User: The target is ribosomal protein uL24 from Buchnera aphidicola subsp. Cinara cedri.

Target sequence: MSYKIRSNDLVIVLTGKDKGKVGIVKKIYRSNNTVIVEGINIVKKHQKSIPEKQQSGGIISKELPIHISNVSIFNKKLKKSDKVEFFWHLGKKKRRFKSNKELIQ

Starting nanobody sequence: EVQLVESGGGLVQPGGSLRLSCAASGFTFSDHSMGWFRQAPGQEREFVAAIPSSGGYTDYSDSAEGRFTISRDNAKNTVYLQMNSLKPEDTGVYFCARYKSFGTIENVDVWGQGTQVTVSS

A model of the two together, with the target as the first chain:
């Protein structure tokens, strides 16, 4: 399966409390089709001290996964959500934005 | 009431620098992408820079790239525009903008009143 969204892509959130926010994909969990996106789906959690790991407790913020279907590639040039197209270049399969055919690196 | 109040404009010589500030109130600042637009007399308002609520990604017009830096301080509910190497073409009224959704000018739902920047000898 060729993956349309990859780490370091700029994406826009399509649904939920974070709809309309953009962020960079930090990690993809391919087994369950979820992603971690910078600044998206943030929860605050009270974390107890863990002396064995020399870790102090307190309130922390962390990004939780969201399903990949809830994000779309963001076309920086056109400043809108877009779709990924695959194409062949020099014998390699590459990605481009559907709207303006610009390469997605 | 939702308000954006710009400050820091003024008269500066070519090659000079200014730092614009935009103080936001009446909404959860950290939930919104913010931007700067500018307007010269007789011209349409044009995009200058944007910063998402998530941080890390910043966007600039071709004319601003390399010279201007957008930043935000969520503790102070303030967005900044550091403008270096100013040119006469940068003259205009600079507007702070709040995005309803990150995107183009059509996605802006709140405007400030603007601050004048004049680059002249």
């Amino acid at each position: 399966m060729s993956y349309k969204i990859r780490s370091n892509d700029l994406v826009i959130v399509l649904t939920g409390k974070d709809k309309g926010k953009v962020g960079i994909v930090k990690k993809i969990y391919r087994s369950n089709n979820t992603v971690i996106v910078e600044g998206i789906n943030i929860v605050k959690k009270h974390q107890k001290s863990i002396p064995e790991k020399q870790q102090s407790g307190g309130i922390i913020s962390k990004e939780l996964p969201i399903h990949i279907s809830n994000v779309s590639i963001f076309n920086k040039k056109l400043k809108k959500s877009d779709k990924v197209e695959f194409f062949w270049h020099l014998g390699k399969k590459k990605r481009r934005f559907k709207s303006n055919k610009e390469l997605i690196q | 009431e939702v308000q954006l109040v710009e400050s820091g404009g003024g008269l500066v010589q070519p090659g000079g620098s200014l730092r614009l500030s935009c103080a936001a109130s009446g909404f959860t600042f950290s939930d919104h992408s913010m931007g700067w637009f500018r307007q010269a007399p007789g011209q349409e308002r044009e995009f200058v820079a944007a910063i998402p609520s998530s941080g890390g990604y910043t966007d600039y017009s071709d004319s601003a790239e390399g010279r201007f830096t957008i930043s935000r301080d969520n503790a102070k509910n303030t967005v900044y525009l550091q403008m270096n190497s100013l040119k006469p073409e940068d003259t205009g009224v600079y507007f702070c903008a709040r995005y309803k959704s990150f995107g183009t000018i059509e996605n802006v739902d709140v405007w400030g009143q603007g601050t004048q920047v004049t680059v002249s000898s």

Advisor: The structures are computed rather than measured, so every effect on binding is a prediction.

User: What happens with glutamate in place of Gly103, in the binder's CDR3?

Advisor: The variant ranks far lower than the start, which remains the baseline. Gly103 only grazes the target's Phe74 and Lys79, and with glutamate there is no reliable binding pose. Glycine has no side chain, so the loop may depend on its small size or backbone freedom.

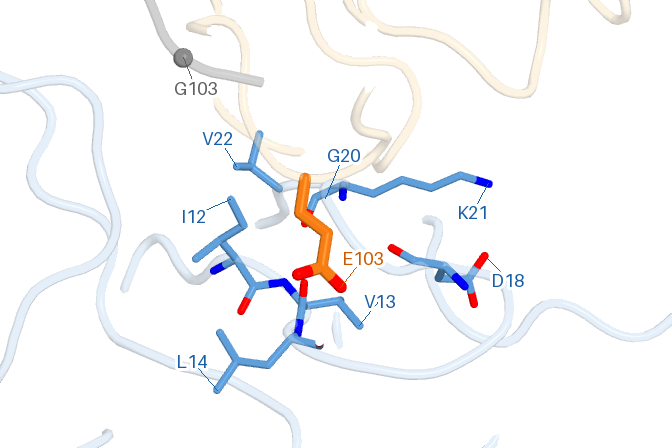
Glutamate in place of Gly103, with the old residue gray, the new one orange, and target residues including Ile12, Gly20 and Val22 blue. Dashes in these pictures mark polar contacts in a single prediction; the text counts only contacts that most of the models share.

User: And methionine in place of its neighbor Phe102?

Advisor: Predicted affinity is much lower. Phe102 rests against the target's Val22 and Phe74, both in strands, while its backbone hydrogen-bonds to that of target Gly20. The variant cannot be placed with confidence. In this sequence, a flexible chain may hold that hydrophobic patch less well than a rigid ring.

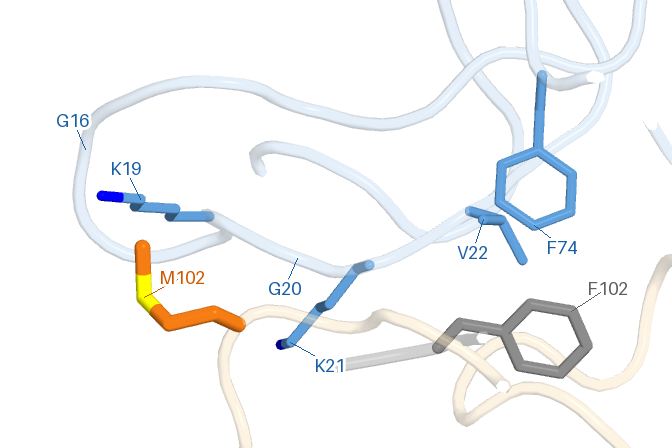
Methionine in place of Phe102, with target Gly20, Val22 and Phe74.

User: What about glutamate in place of Ser101, also in CDR3?

Advisor: This ranks higher and becomes the baseline. Serine only brushes the target's Ile12 and Gly20, whereas glutamate lies against Gly20. Its longer reach may explain the gain, since no new salt bridge appears. Elsewhere, the binder's framework residue Phe47 loses its contact with target Lys79.

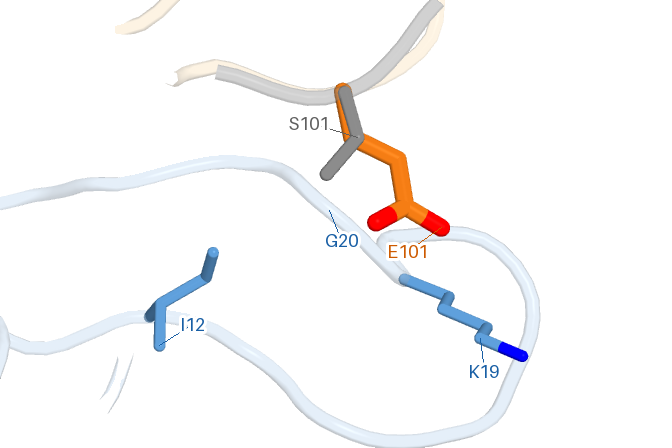
Glutamate in place of Ser101, with target Ile12, Lys19 and Gly20.

User: Keeping Glu101, how about histidine in place of Ser54 in CDR2 and tyrosine in place of Thr104 in CDR3?

Advisor: The pair is expected to hurt badly. In the baseline, Ser54 hydrogen-bonds to the backbone of target Val22, and Thr104 leans on target Lys79. With bulky rings at both sites, no dependable pose emerges, and either swap could be responsible.

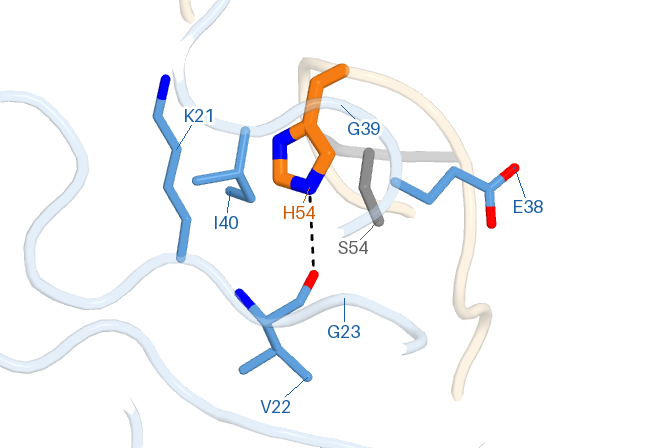
Histidine in place of Ser54, with target Val22, Glu38 and Gly39.

User: What does glutamate in place of Ser54 do alone?

Advisor: It is far inferior by the score. The modeled complex is too uncertain to show what replaces serine's bond to the target's Val22 backbone. Glutamate is longer and ordinarily cannot donate a side-chain hydrogen bond, and the target's nearby Glu38 might also repel it.

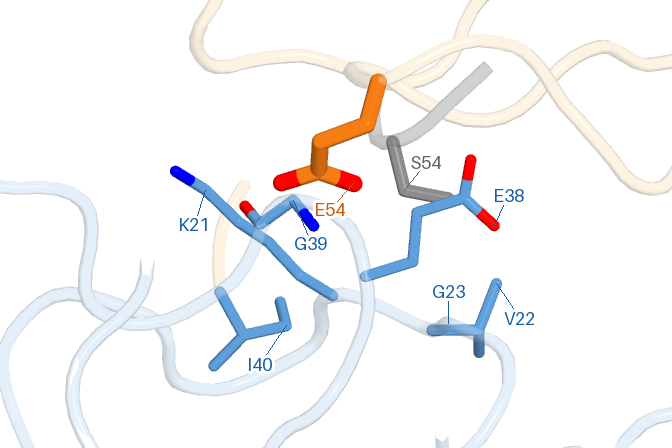
Glutamate in place of Ser54, with target Val22, Gly23 and Glu38.

User: And the opposite charge, arginine in place of Ser54?

Advisor: That also ranks far lower, with no trustworthy pose. Since both charges fare poorly, the likelier shared problem is fitting a long side chain where serine's small hydroxyl approaches the target backbone at Val22.

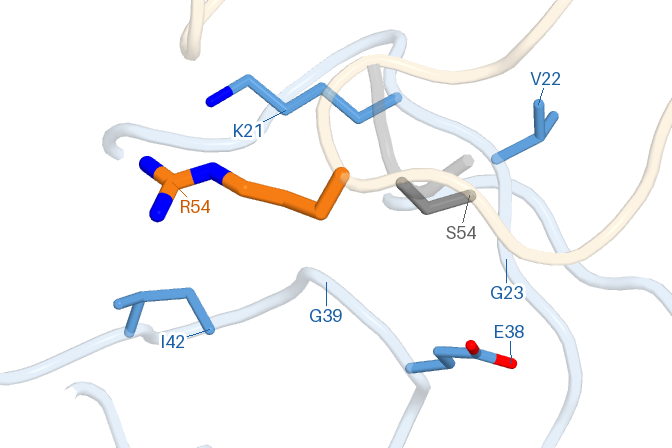
Arginine in place of Ser54, with target Lys21, Val22 and Glu38.

User: How does asparagine in place of Ser54 compare?

Advisor: Predicted affinity is again far lower than the baseline's. Asparagine is neutral and can donate hydrogen bonds, yet the binder finds no convincing position. Even a modest increase in size may spoil the fit beside target Val22, so Ser54 stays.

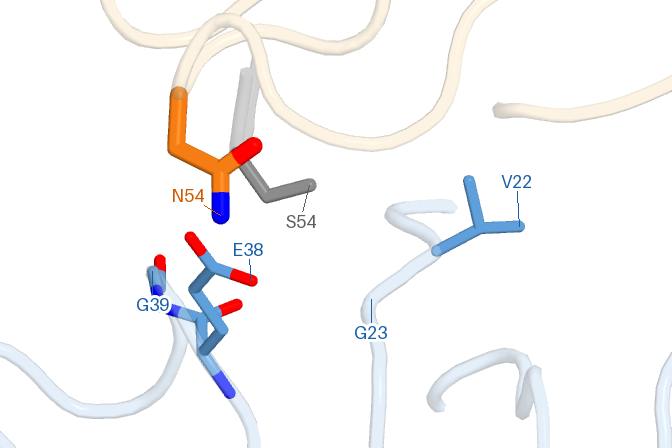
Asparagine in place of Ser54, with target Val22, Gly23, Glu38 and Gly39.

User: Further along CDR2, what about leucine in place of Asp59?

Advisor: This swap is expected to hurt greatly. Asp59 forms a salt bridge with the target's Lys79, which a hydrophobic leucine cannot do. The variant has no reliable pose, plausibly because that charge pair helps anchor the binder.

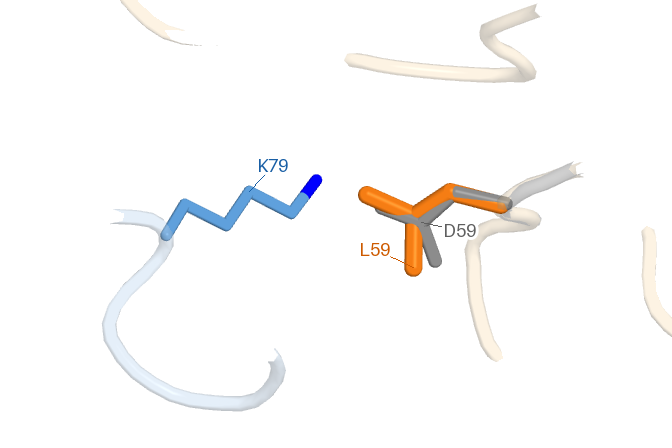
Leucine in place of Asp59, with target Lys79.

User: Suppose the binder has serine in place of Asp31 in CDR1, plus tyrosine in place of Glu101?

Advisor: It ranks far below the baseline. The swaps remove the acid that pairs with target Lys21 and put a large ring where glutamate meets target Gly20. The binder's placement becomes uncertain, and the two effects cannot be separated.

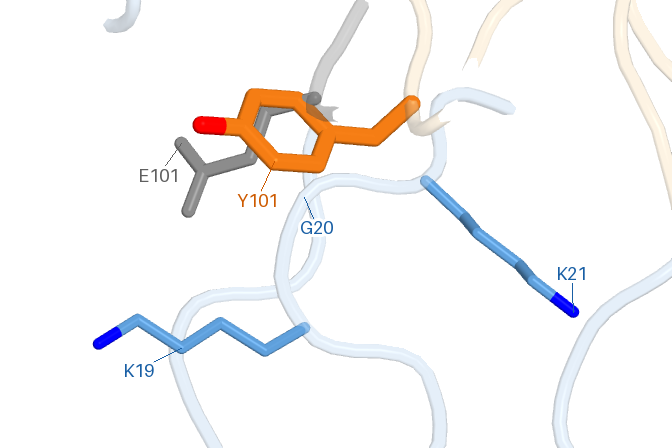
Tyrosine in place of Glu101, with target Lys19, Gly20 and Lys21.

User: What if tyrosine in place of Glu101 comes with serine in place of Pro52, in CDR2?

Advisor: By the score, that is far inferior too. The baseline sets Pro52 against target Val22 and Glu101 against target Gly20, but this variant yields no credible arrangement. Tyrosine is common to both pairs, which makes it a suspect without isolating its effect.

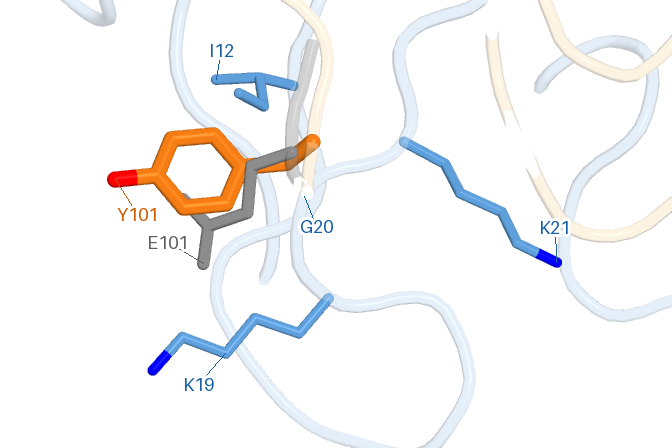
Tyrosine in place of Glu101, with target Ile12, Lys19 and Gly20.

User: How about tryptophan in place of the binder's Phe102?

Advisor: Predicted affinity drops sharply. Phenylalanine fits against the target's Val22 and Phe74 while keeping its backbone bond to Gly20. The larger double ring may not suit that space, though the modeled pose is too doubtful to confirm this.

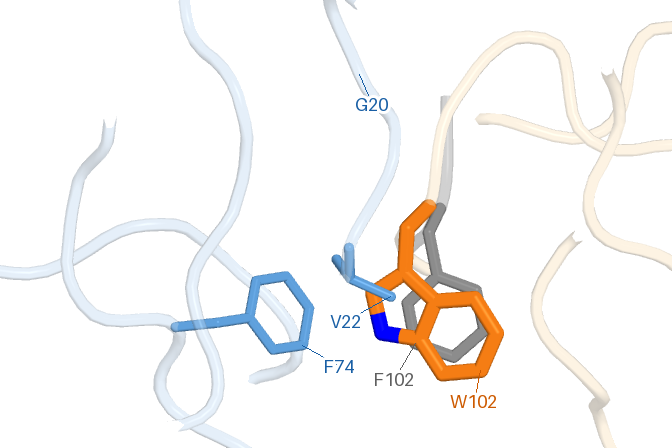
Tryptophan in place of Phe102, with target Gly20, Val22 and Phe74.

User: And serine in place of Pro52 together with threonine in place of Glu101?

Advisor: This variant ranks lower, so the baseline holds. The binder adopts a different pose: its residue 52 moves from target Val22 to Ile24, and its residue 101 from target Gly20 to Gly39. The original pair may help set the orientation, but neither swap can be blamed alone.

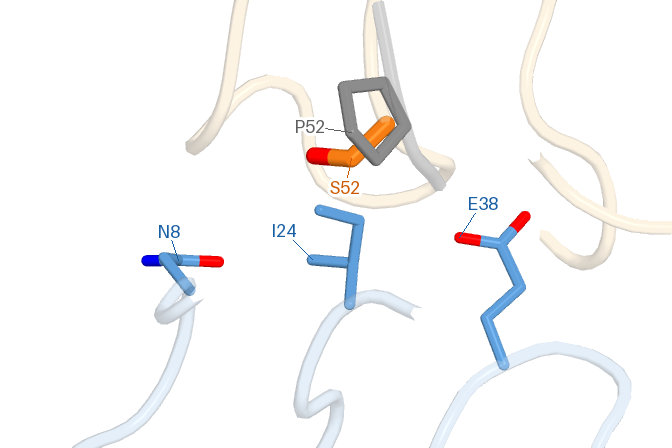
Serine in place of Pro52, with target Asn8, Ile24 and Glu38.

User: What comes of aspartate in place of Gly103 in CDR3?

Advisor: It is expected to hurt severely. Gly103 makes only glancing contact with target Lys79, so lost contacts hardly explain why no clear pose remains. As with glutamate here, the loop may not accommodate a side chain, or at least an acidic one.

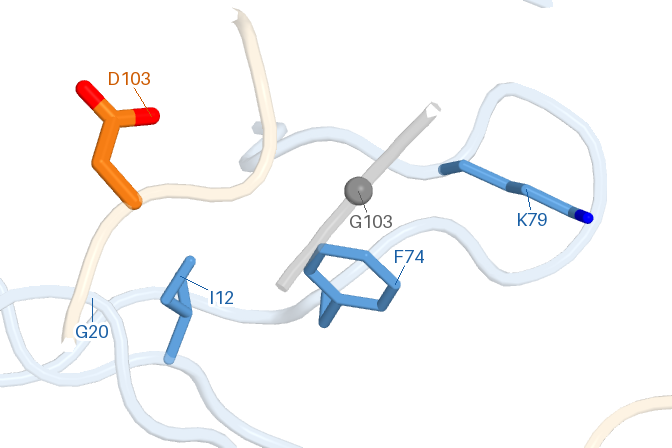
Aspartate in place of Gly103, with target Ile12, Phe74 and Lys79.

User: Back in CDR2, how does glutamine in place of Tyr57 fare?

Advisor: It ranks far lower than the baseline. Tyr57 lies against the target's Leu10, in a strand, and Lys76, in a loop, whereas the glutamine variant settles into no reliable position. The broad aromatic ring probably covers the leucine and the lysine's hydrocarbon stem in a way that a slimmer, polar side chain cannot.

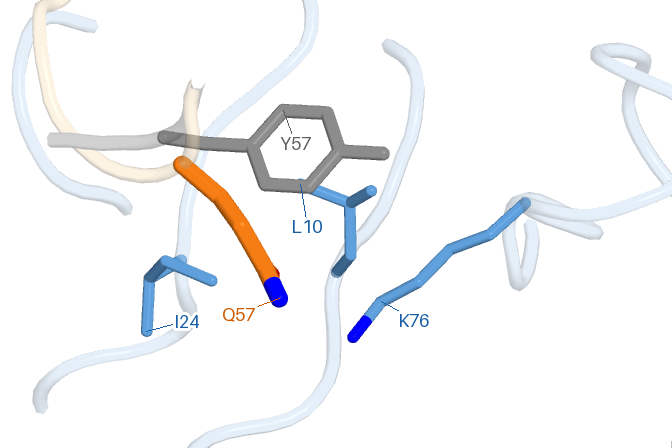
Glutamine in place of Tyr57, with target Leu10, Ile24 and Lys76.

User: What about serine in place of Pro52 with methionine in place of Phe102?

Advisor: This ranks far higher, and both swaps join Glu101 in the new baseline. Met102 keeps the backbone bond to target Gly20 and the packing against Val22 and Phe74, while Ser52 only skims Val22. The binder's Ser54 now hydrogen-bonds to target Glu38 instead of the Val22 backbone, and its Asp31 gains packing against target Lys21.

Methionine alone ranks far lower in the starting sequence, so its effect appears to depend on Ser52, Glu101 or both. Perhaps replacing the rigid proline lets the loops settle differently around target Val22.

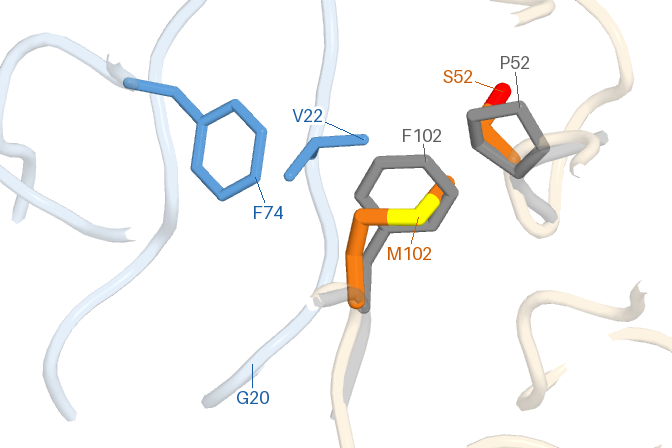
Methionine in place of Phe102 and serine in place of Pro52, with target Gly20, Val22 and Phe74.

User: From that baseline, how do glutamine in place of Asp59 and aspartate in place of Gly103 fare?

Advisor: Together they are far inferior by the score, and the pose is unresolved. Neutral glutamine cannot keep Asp59's salt bridge to target Lys79, and aspartate adds bulk where glycine just reaches that lysine. Asp103 already fares poorly alone, so glutamine's share is unclear.

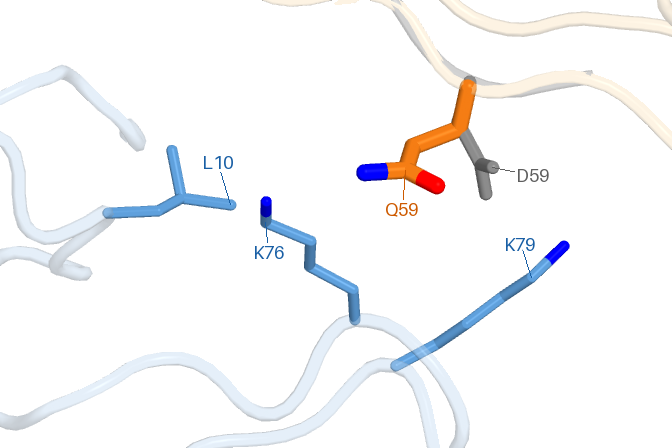
Glutamine in place of Asp59, with target Leu10, Lys76 and Lys79.

User: What happens with arginine in place of both Asp31 and Glu101?

Advisor: Predicted affinity is much lower. Arg31 still lies against target Lys21 and adds a hydrogen bond to the backbone of target Lys17, but the salt bridge gives way to two neighboring positive charges, a likely penalty. Arg101 contacts target Gly20 as glutamate does.

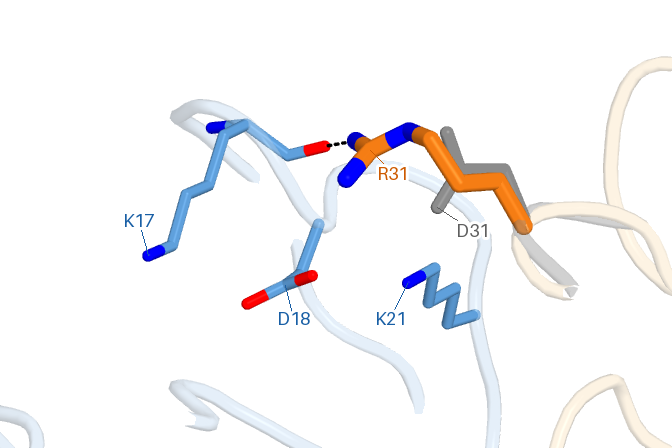
Arginine in place of Asp31, with target Lys17, Asp18 and Lys21.

User: And leucine in place of Asp31, with threonine in place of Ser53 in CDR2?

Advisor: The combination ranks lower. Leu31 keeps the packing against target Lys21, and Thr53 presses on that lysine where serine scarcely reaches it. However, the salt bridge is gone, as is the bond from binder Ser54 to target Glu38. The added packing apparently cannot repay those polar losses.

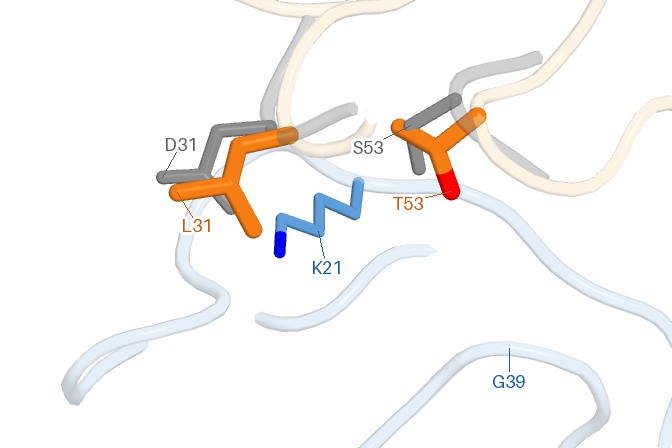
Leucine in place of Asp31 and threonine in place of Ser53, with target Lys21 and Gly39.

User: What does arginine in place of Asp31 do by itself?

Advisor: It is expected to hurt, and the baseline stands. Aspartate's salt bridge and packing with target Lys21 are replaced by a positive charge close to that lysine, which probably repels it. The loss is smaller than with two arginines, suggesting that Arg101 carries its own cost in that pair.

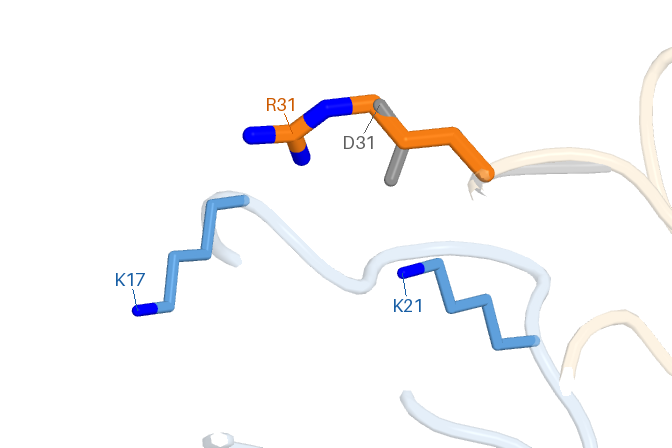
Arginine in place of Asp31, with target Lys17 and Lys21.

User: Which design ranks highest overall?

Advisor: It is the one with serine in place of Pro52, glutamate in place of Ser101 and methionine in place of Phe102. It ranks far higher than the start, and its interface is predicted with moderate confidence.

Final sequence: EVQLVESGGGLVQPGGSLRLSCAASGFTFSDHSMGWFRQAPGQEREFVAAISSSGGYTDYSDSAEGRFTISRDNAKNTVYLQMNSLKPEDTGVYFCARYKEMGTIENVDVWGQGTQVTVSS

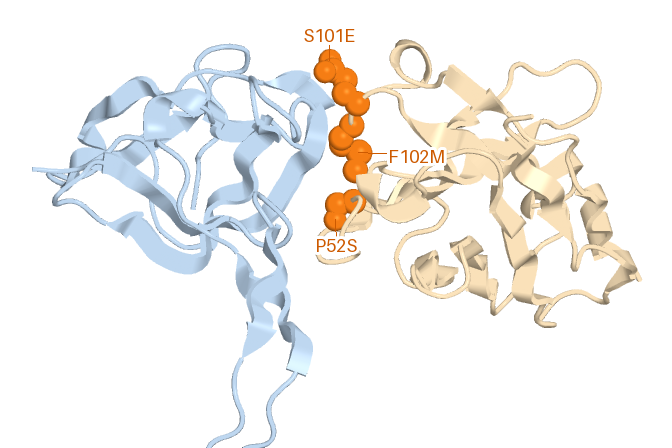
The whole final complex, with the target pale blue, the binder pale orange and the side chains that differ from the start as orange spheres.

User: What does this target want from a binder?

Advisor: The predictions favor acids facing its lysines: binder Asp31 with target Lys21, and binder Asp59 with target Lys79. They also favor a hydrophobic residue at binder position 102, covering the target's Val22 and Phe74 while bonding backbone to backbone with Gly20. Methionine ranks best there when accompanied by Ser52 and by Glu101, which rests on target Gly20.

Binder position 54 does best as a small serine, hydrogen-bonded to target Glu38 in the final model. Tyr57 lays its ring against the target's Leu10 and Lys76, and Thr104 contacts target Lys79, though no variant tests that threonine alone.

The predictions disfavor larger residues at binder position 54, acids in place of Gly103, tryptophan at 102, glutamine at 57, a positive charge at 31 and the loss of either salt bridge. They also favor judging positions 52, 101 and 102 together, because a swap that ranks poorly alone can belong to the highest-ranking combination.